Minibinder mutants against an antibiotic biosynthesis monooxygenase

The target is an antibiotic biosynthesis monooxygenase from Pseudomonadota, or possibly one domain of it.

Target sequence: MTRQFVVATITADPQHAAMVEAALLAAVPVVRTEEGCEQYDLHRDREAPHRFTMLERWRDERALDIHGKAPAFRKLASELEGRATLHVVLLEKLI

Starting binder sequence: MELDIDFINRSASMTFISKDGERLRAVLKVDPETGELTIRLYDEDNNELEEDVLKTMTRQNRRIFKILLEILLRRN

In silico complex, binder last:
Amino acid sequence: MTRQFVVATITADPQHAAMVEAALLAAVPVVRTEEGCEQYDLHRDREAPHRFTMLERWRDERALDIHGKAPAFRKLASELEGRATLHVVLLEKLI
Amino acid sequence: MELDIDFINRSASMTFISKDGERLRAVLKVDPETGELTIRLYDEDNNELEEDVLKTMTRQNRRIFKILLEILLRRN
Repeated sequence: MTRQFVVATITADPQHAAMVEAALLAAVPVVRTEEGCEQYDLHRDREAPHRFTMLERWRDERALDIHGKAPAFRKLASELEGRATLHVVLLEKLI
Repeated sequence: MELDIDFINRSASMTFISKDGERLRAVLKVDPETGELTIRLYDEDNNELEEDVLKTMTRQNRRIFKILLEILLRRN
């Protein structure tokens, strides 16, 4: 059982920023109910209002795998179509 | 592991450590006119490899790769 630490950056086309933000905000409470979700915190970049960062922690690899296939993420992915890019990094926590 | 998903152009890339400890990058693109998926694999020096991408992947690599495929191949 190894905790999964994730940083996801969502960059919206500026013309779609409000819609992307709304989609991300709507996803947060649902994702937080998923088994193994320990952290799912949405942030807006202070210098780029169309860029968002999700800070995530998942109990294990299985929890993260289930999340990627879950209805909340599938809905979010559908809402991002044509509107954004997503950059995800899996991290090792050092301290 | 690093993932890039372009929801505008229906493409993605995944940078991962293979079963053999090599840092590899898989690039996935969906042709906007035909819907055809192409998958290309590159090493650290950007040399294209002809190896089956799944054979280079650990179990965790494959789980994430399948999620990328589902995202790119979804119909709207």

Nothing here is measured experimentally; all structures and effects on binding are computational predictions.

E2I, in the binder's first strand, is predicted to be beneficial relative to the starting design. Binder Glu2 lies against target His87 and hydrogen-bonds to it, whereas isoleucine only grazes target His87, Val88 and Val89. The contacts do not explain the gain, though a beta-branched residue may steady a strand that pairs with the target's own. This mutant becomes the reference, the design on which further changes are made and judged.

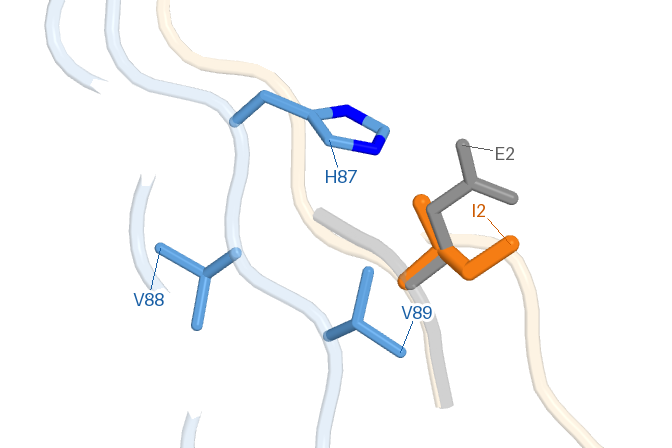
E2I is shown with the old side chain in gray, the new one in orange, and target His87, Val88 and Val89 in blue. Throughout, dashed lines are the polar contacts of just the one model drawn; the description keeps to bonds found in a majority of the models.

L3A/I5E is predicted to be strongly deleterious. In the reference, binder Leu3 and Ile5 pair through their backbones with target Val88 and Leu86, respectively, and pack against them. The mutant cannot be placed reliably on the target. Trimming one side chain and charging the other probably undermines this nonpolar strand pairing. Neither change is kept.

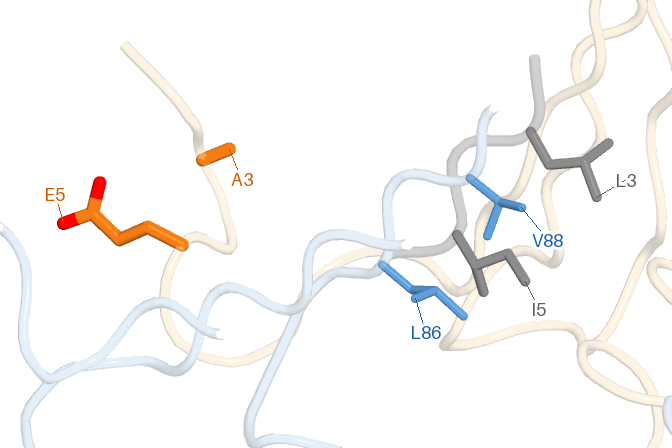
L3A/I5E is overlaid on the reference pose beside target Leu86 and Val88.

The predicted effect of N46G/R74A is neutral. Binder loop position 46 has no lasting target contact with either residue. Near the binder's C terminus, alanine gives up the packing of binder Arg74 against target Arg74, which instead forms a salt bridge with binder Glu70. The loss and gain may offset each other, and the reference stays.

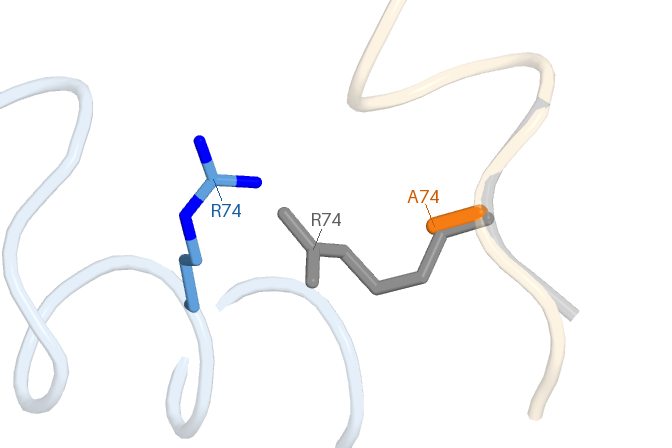
The binder's R74A change is shown with target Arg74.

L3V/D6N/I39T is predicted to be beneficial. Binder Val3 retains the backbone hydrogen bond to target Val88 but lacks leucine's packing, and binder Asn6 rests on target Thr85 as aspartate does. Position 39, in the binder's fourth strand, has no persistent target contact either way. Valine's preference for strands may help, but no change is isolated. All three enter the new reference.

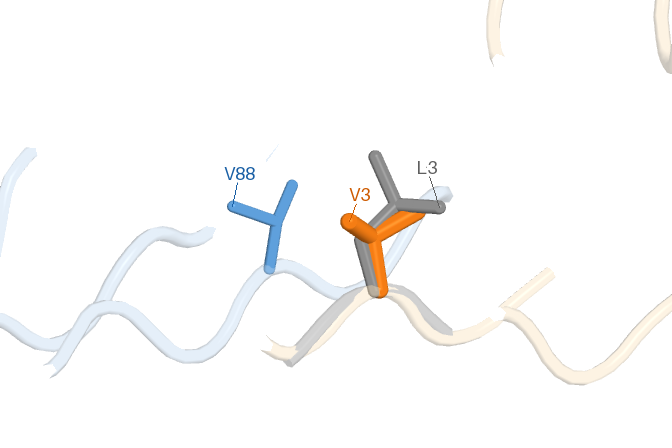
L3V is shown next to target Val88.

F7L/R63K/E70L is predicted to be neutral. Binder Leu7 preserves the loop's backbone bonds to target Gly82 and Ala84 and its packing with Leu80 and Leu86, but not phenylalanine's packing with Ala77, Glu81 and Ala84. On the binder helix, Lys63 still lies against target Asp65 without bridging to Glu61, and Leu70 exchanges a salt bridge with target Arg74 for a glancing contact with target Lys69. These salt bridges appear dispensable, at least in this combination. The reference is unchanged.

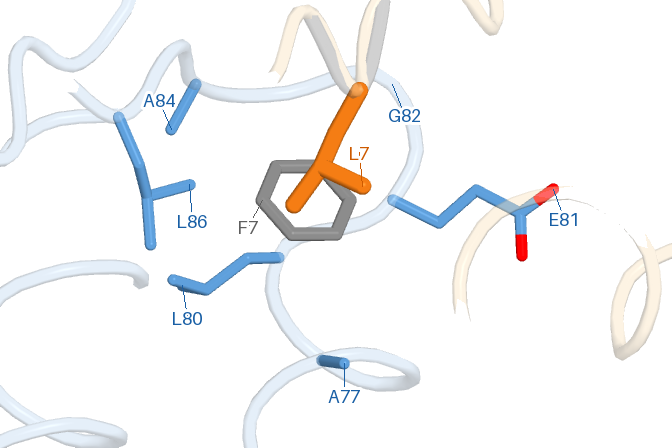
F7L is shown among target Ala77, Leu80, Glu81, Gly82, Ala84 and Leu86.

For F7Y/I8M/I67N, the prediction is strongly deleterious. Binder Tyr7 keeps phenylalanine's contacts, while Met8 stays on target Gly82 and Arg83 but leaves Ala84. On the binder helix, Asn67 only skims target Gly68 and Lys69, where isoleucine packs, and Ile71 loses target Phe73. A polar amide may loosen the meeting of the helices, although the loop changes could also contribute. The mutant is dropped.

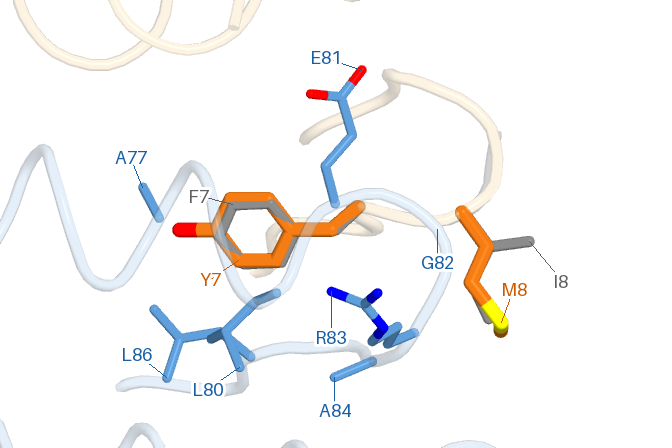
F7Y and I8M are shown with target Ala77, Leu80 through Ala84, and Leu86.

I67M/R75N is predicted to be deleterious and is not retained. Binder Met67 reaches target Gly68 but no longer Lys69, and binder Met1 stops packing against target Leu90. Position 75, in the binder's tail, has no stable target contact before or after. Flexible methionine may fit less snugly than isoleucine, but the cost could lie with either change.

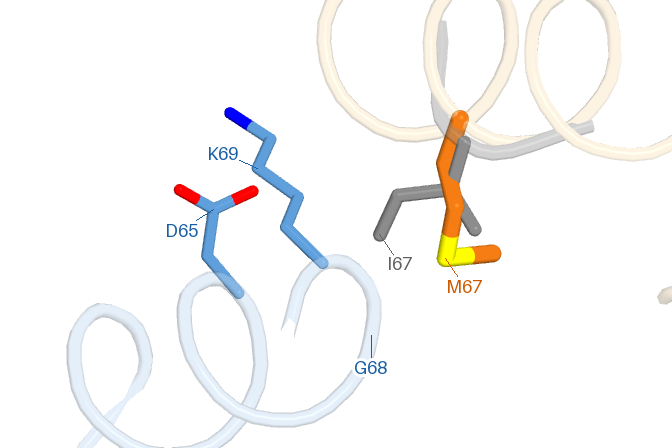
I67M is shown facing target Asp65, Gly68 and Lys69.

The mutant I2E/N6D/F16Y is predicted to be deleterious. Binder Glu2 recovers its hydrogen bond and packing with target His87, and binder Asp6 remains on target Thr85. Position 16, in the binder's second strand, forms no lasting target contact. Undoing the favorable E2I change is a plausible cause, despite the restored bond. The reference holds.

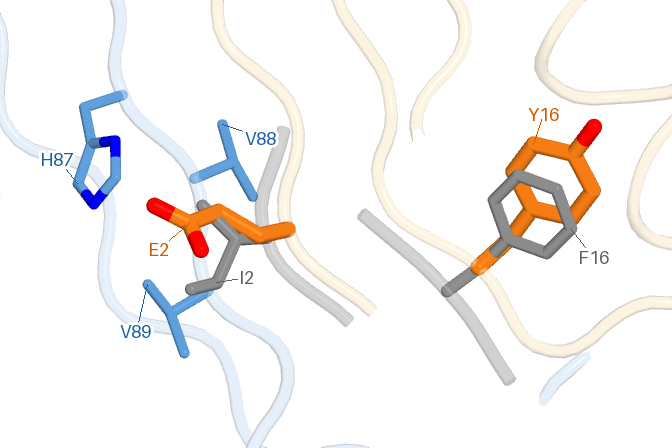
I2E and F16Y are shown, with target His87, Val88 and Val89 drawn.

R10K/I67V/N76G has a deleterious predicted effect. Lys10, in the binder's second strand, gains a salt bridge to target Glu81 that arginine does not make, while the binder's terminal residue stays unengaged. Binder Val67, a carbon smaller than isoleucine, only brushes target Gly68 and Lys69. The thinner packing may outweigh the new charge pair, and the changes are set aside.

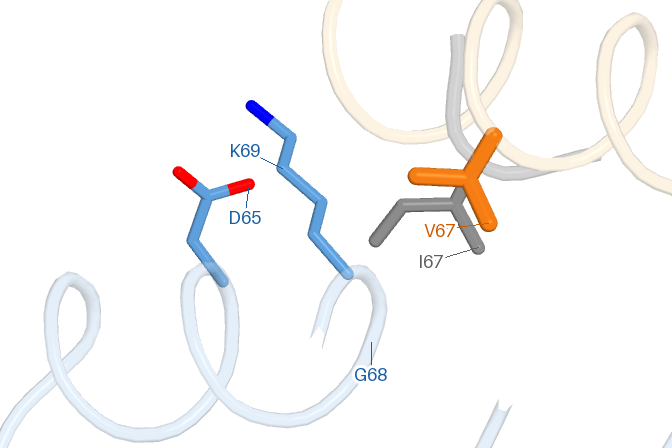
I67V is shown opposite target Asp65, Gly68 and Lys69.

I5V/I8W/I67W is predicted to be strongly deleterious. Binder Val5 keeps its backbone bond and packing with target Leu86, and binder Trp8 swaps target Ala84 for Asp13 while staying on Gly82 and Arg83. Binder Trp67 hydrogen-bonds to the backbone of target Gly68 and packs with Gly68 and Phe73, leaving target Lys69 to binder Glu70. The added contacts do not account for the decline; perhaps the large rings disturb the fit. The reference stands.

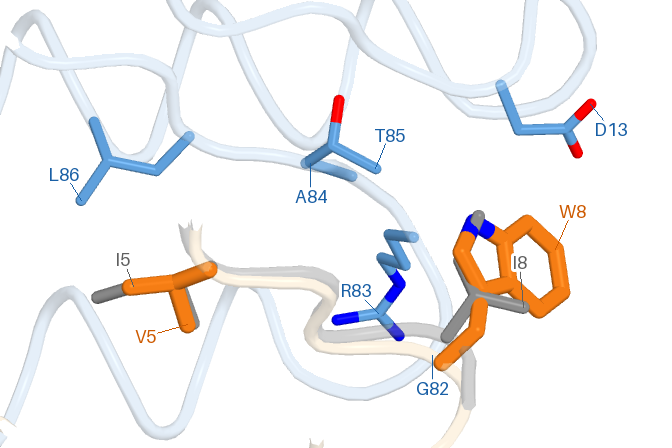
I8W and I5V are shown with target Asp13 and Gly82 through Leu86.

R10K/Q60R comes out neutral in the prediction. Binder Lys10 again pairs with target Glu81. On the binder helix, Arg60 keeps glutamine's packing against target Glu61 and adds salt bridges to Glu61 and Asp65, and binder Arg63 also bridges to Asp65. Positive charge complements this acidic patch, but such pairs may barely repay the cost of displacing water. Neither change is adopted.

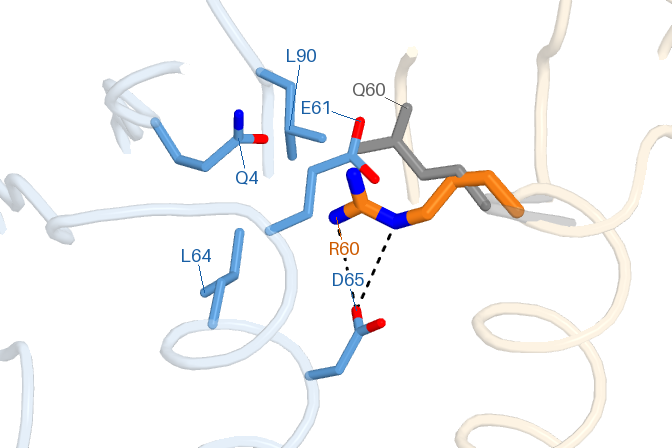
Q60R is shown with target Gln4, Glu61, Leu64, Asp65 and Leu90.

M1I/V3Y/R74W is predicted to be strongly deleterious. Binder Ile1 maintains methionine's backbone bond and packing with target Leu90. Binder Tyr3 adds packing to its backbone bond with target Val88, binder Ile2 settles on target Val89, and binder Trp74 gains contact with target Arg74. No lost interaction explains the result, though aromatic bulk may strain the binder's strand or tail. The mutant is discarded.

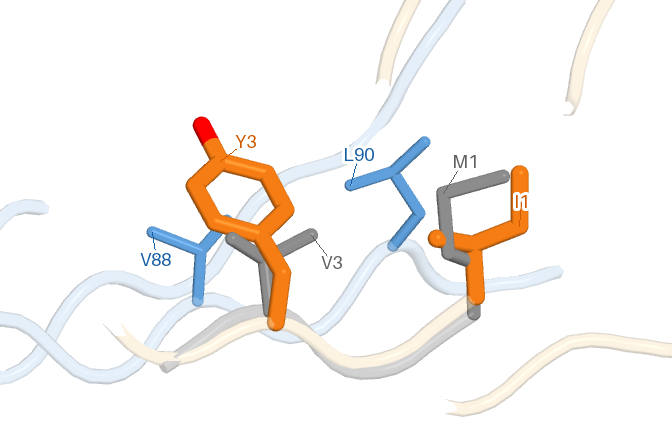
V3Y and M1I are shown alongside target Val88 and Leu90.

With I5M/I67L/N76R, the predicted effect is strongly deleterious. Binder Met5 holds isoleucine's contacts with target Leu86, binder Leu67 keeps target Gly68 but loses Lys69, and binder Arg76 newly packs and forms a salt bridge with target Glu81. Both replaced isoleucines give way to side chains without beta branching, so shape may matter beyond nonpolar character. The reference remains.

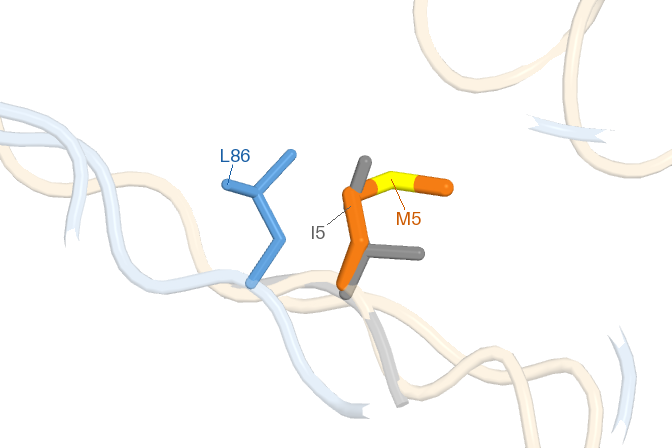
I5M is shown against target Leu86.

R10K/R75N is predicted to be deleterious. Binder Lys10 bridges to target Glu81 and binder Asn75 lightly touches target Ser78 and Glu81, while binder Arg63 loses its salt bridge to target Glu61. Because R10K also occurs in a neutral mutant, suspicion falls more on R75N. Neither is carried forward.

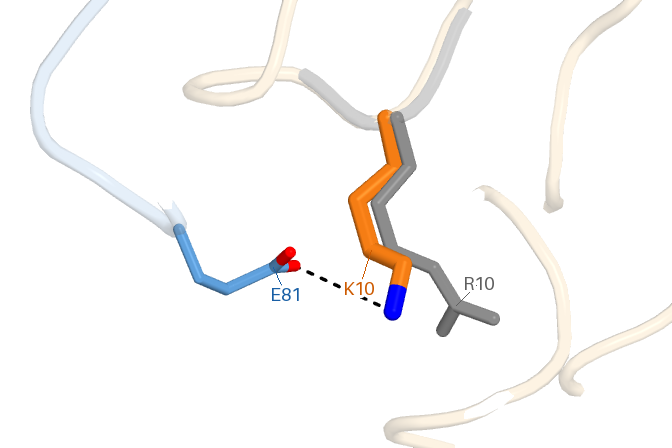
R10K is shown near target Glu81.

The prediction for F7M/I71Y is deleterious. Binder Met7 keeps the backbone bonds and still packs with target Ala77, Leu80 and Leu86, but not with Glu81 or Ala84. On the binder helix, Tyr71 leaves target Phe73 to lie on Ala77 and hydrogen-bond to Glu81. Since leucine at binder position 7 is tolerated in a neutral mutant, losing the nonpolar contact with target Phe73 may be the larger cost. The reference is kept.

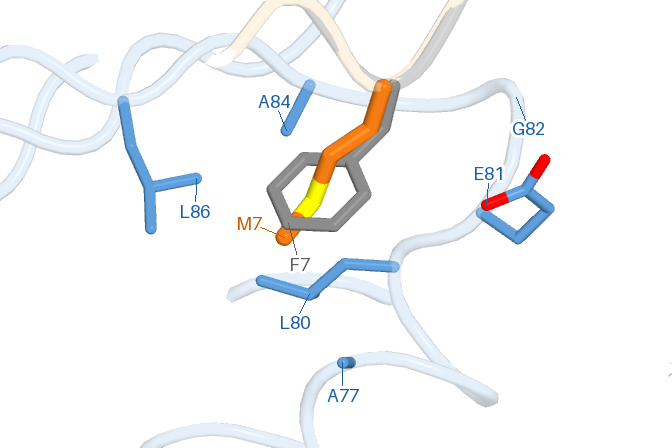
F7M is shown amid target Ala77, Leu80, Glu81, Gly82, Ala84 and Leu86.

I2E/V3L/N46G is predicted to be deleterious. Binder Glu2 regains its hydrogen bond and packing with target His87, binder Leu3 again packs against target Val88, and binder Gly46 has no persistent target contact. Returning to the starting residues adds contacts yet fares worse, consistent with this strand preferring beta-branched side chains at positions 2 and 3. The mutant is not kept.

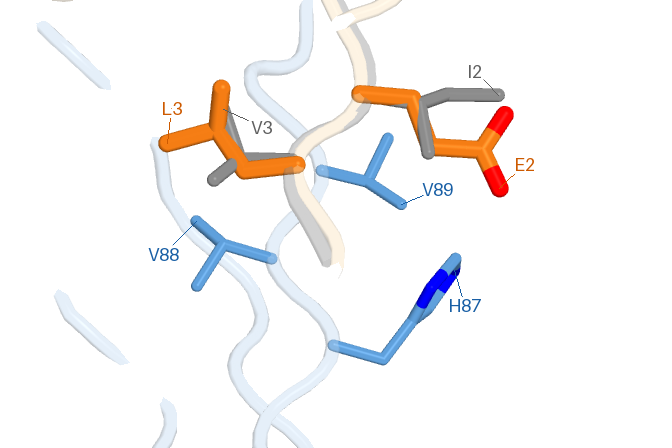
V3L and I2E are shown beside target His87, Val88 and Val89.

R75N alone is predicted to be deleterious. Neither arginine nor asparagine at this binder tail position engages the target consistently, so the contacts offer no explanation. The change could account for the decline in both earlier mutants containing it, which leaves the effect of I67M unresolved. Arg75 stays in the reference.

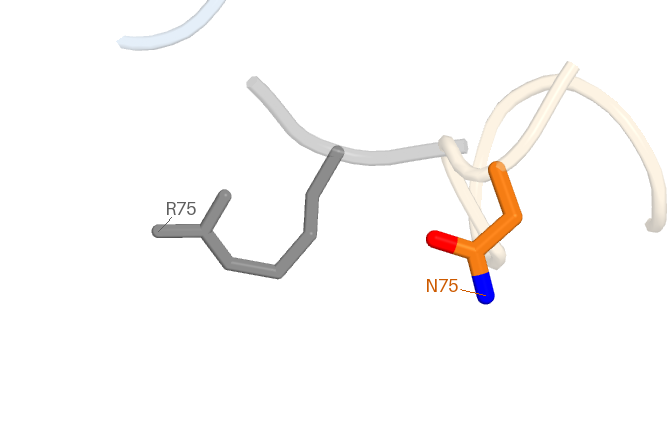
R75N is shown with the reference binder overlaid on the new pose and no target residue near enough to draw.

D4L/N6Y/I8M is predicted to be strongly deleterious. Binder Leu4 lies on target His87 but cannot make aspartate's hydrogen bond, binder Tyr6 stays on target Thr85, and binder Met8 retains only target Gly82. Binder Phe7, though unchanged, loses its backbone bonds to target Gly82 and Ala84 and its packing with Ala84. Together the changes seem to unseat the loop after the paired strand, and none is retained.

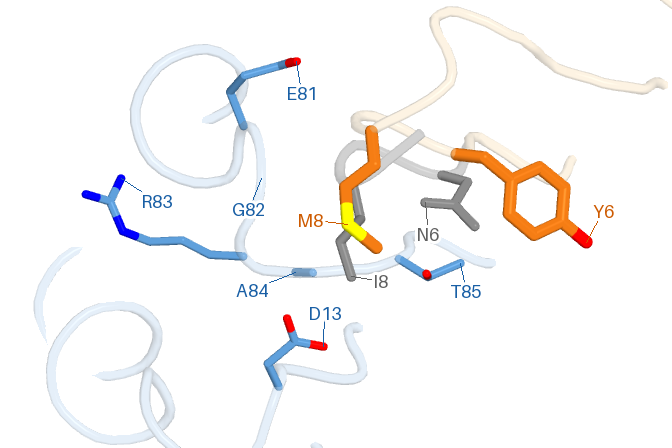
I8M and N6Y are shown with target Asp13 and Glu81 through Thr85.

L69I/E70M is predicted to be beneficial. On the binder helix, position 69 has no lasting target contact with either residue, while Met70 trades glutamate's salt bridge to target Arg74 for packing against target Lys69. Binder Arg63 also gains a salt bridge to target Asp65. Methionine may suit the hydrocarbon stem of the lysine, although binder Ile69 could help by adjusting the helix within its fold. Both changes are adopted.

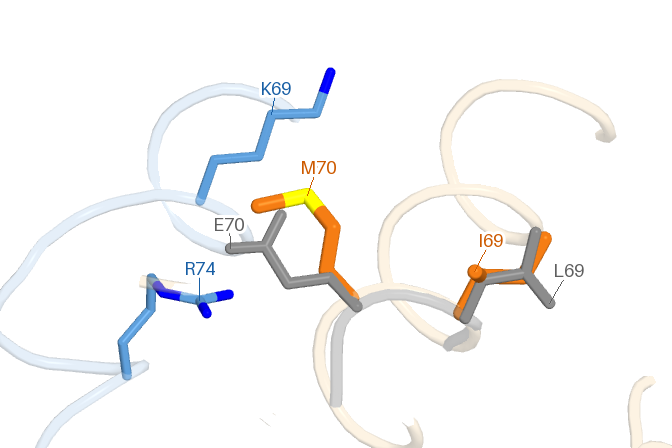
E70M and L69I are shown with target Lys69 and Arg74.

The best design overall carries E2I/L3V/D6N/I39T/L69I/E70M. It is predicted to be a large improvement on the start, and its interface is modelled with confidence.

Final binder sequence: MIVDINFINRSASMTFISKDGERLRAVLKVDPETGELTTRLYDEDNNELEEDVLKTMTRQNRRIFKILIMILLRRN

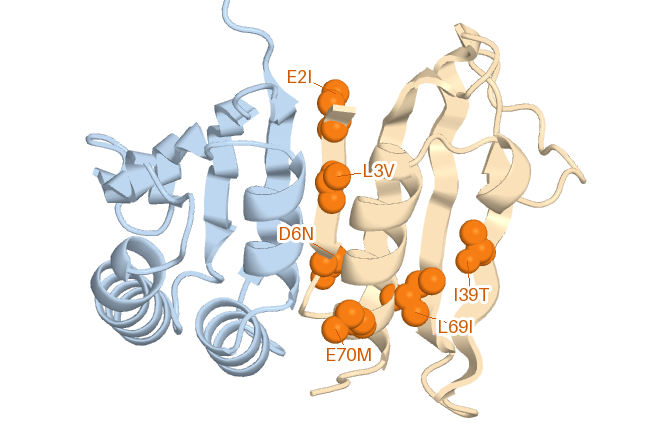
The final complex shows the target in pale blue and the binder in pale orange, with side chains that differ from the start as orange spheres.

The predictions favor a binder strand whose positions 1, 3 and 5 pair, backbone to backbone, with target Leu90, Val88 and Leu86. Nonpolar Met1, Val3 and Ile5 fill these binder positions, with Asp4 hydrogen-bonding to target His87 and Asn6 resting on target Thr85. At binder position 2, isoleucine is preferred to glutamate, the only gain traced to a single change. In the following loop, binder Phe7 and Ile8 supply nonpolar bulk. Phe7 covers target Ala77, Leu80, Ala84 and Leu86 while its backbone bonds to Gly82 and Ala84, and Ile8 lies along target Gly82 to Ala84.

On the binder helix, the predictions favor nonpolar side chains of moderate size: Ile67 against target Gly68 and Lys69, Met70 against target Lys69, and Ile71 against target Phe73. Every mutant replacing binder Ile5 or Ile67 fares worse, though each carries other changes. Binder Gln60 and Arg63 meet the acidic patch at target Glu61 and Asp65. In the final model, binder Arg74 forms a salt bridge with target Glu81, and binder Arg75, preferred to asparagine, makes a backbone hydrogen bond to target Arg74.

Combinations that put charge at binder position 5, a polar residue at 67, or large aromatics at 3, 6, 8, 67, 71 or 74 are disfavored. Extra salt bridges and hydrogen bonds are no reliable route to better predicted binding, which seems to depend more on preserving the strand pairing and a close nonpolar fit.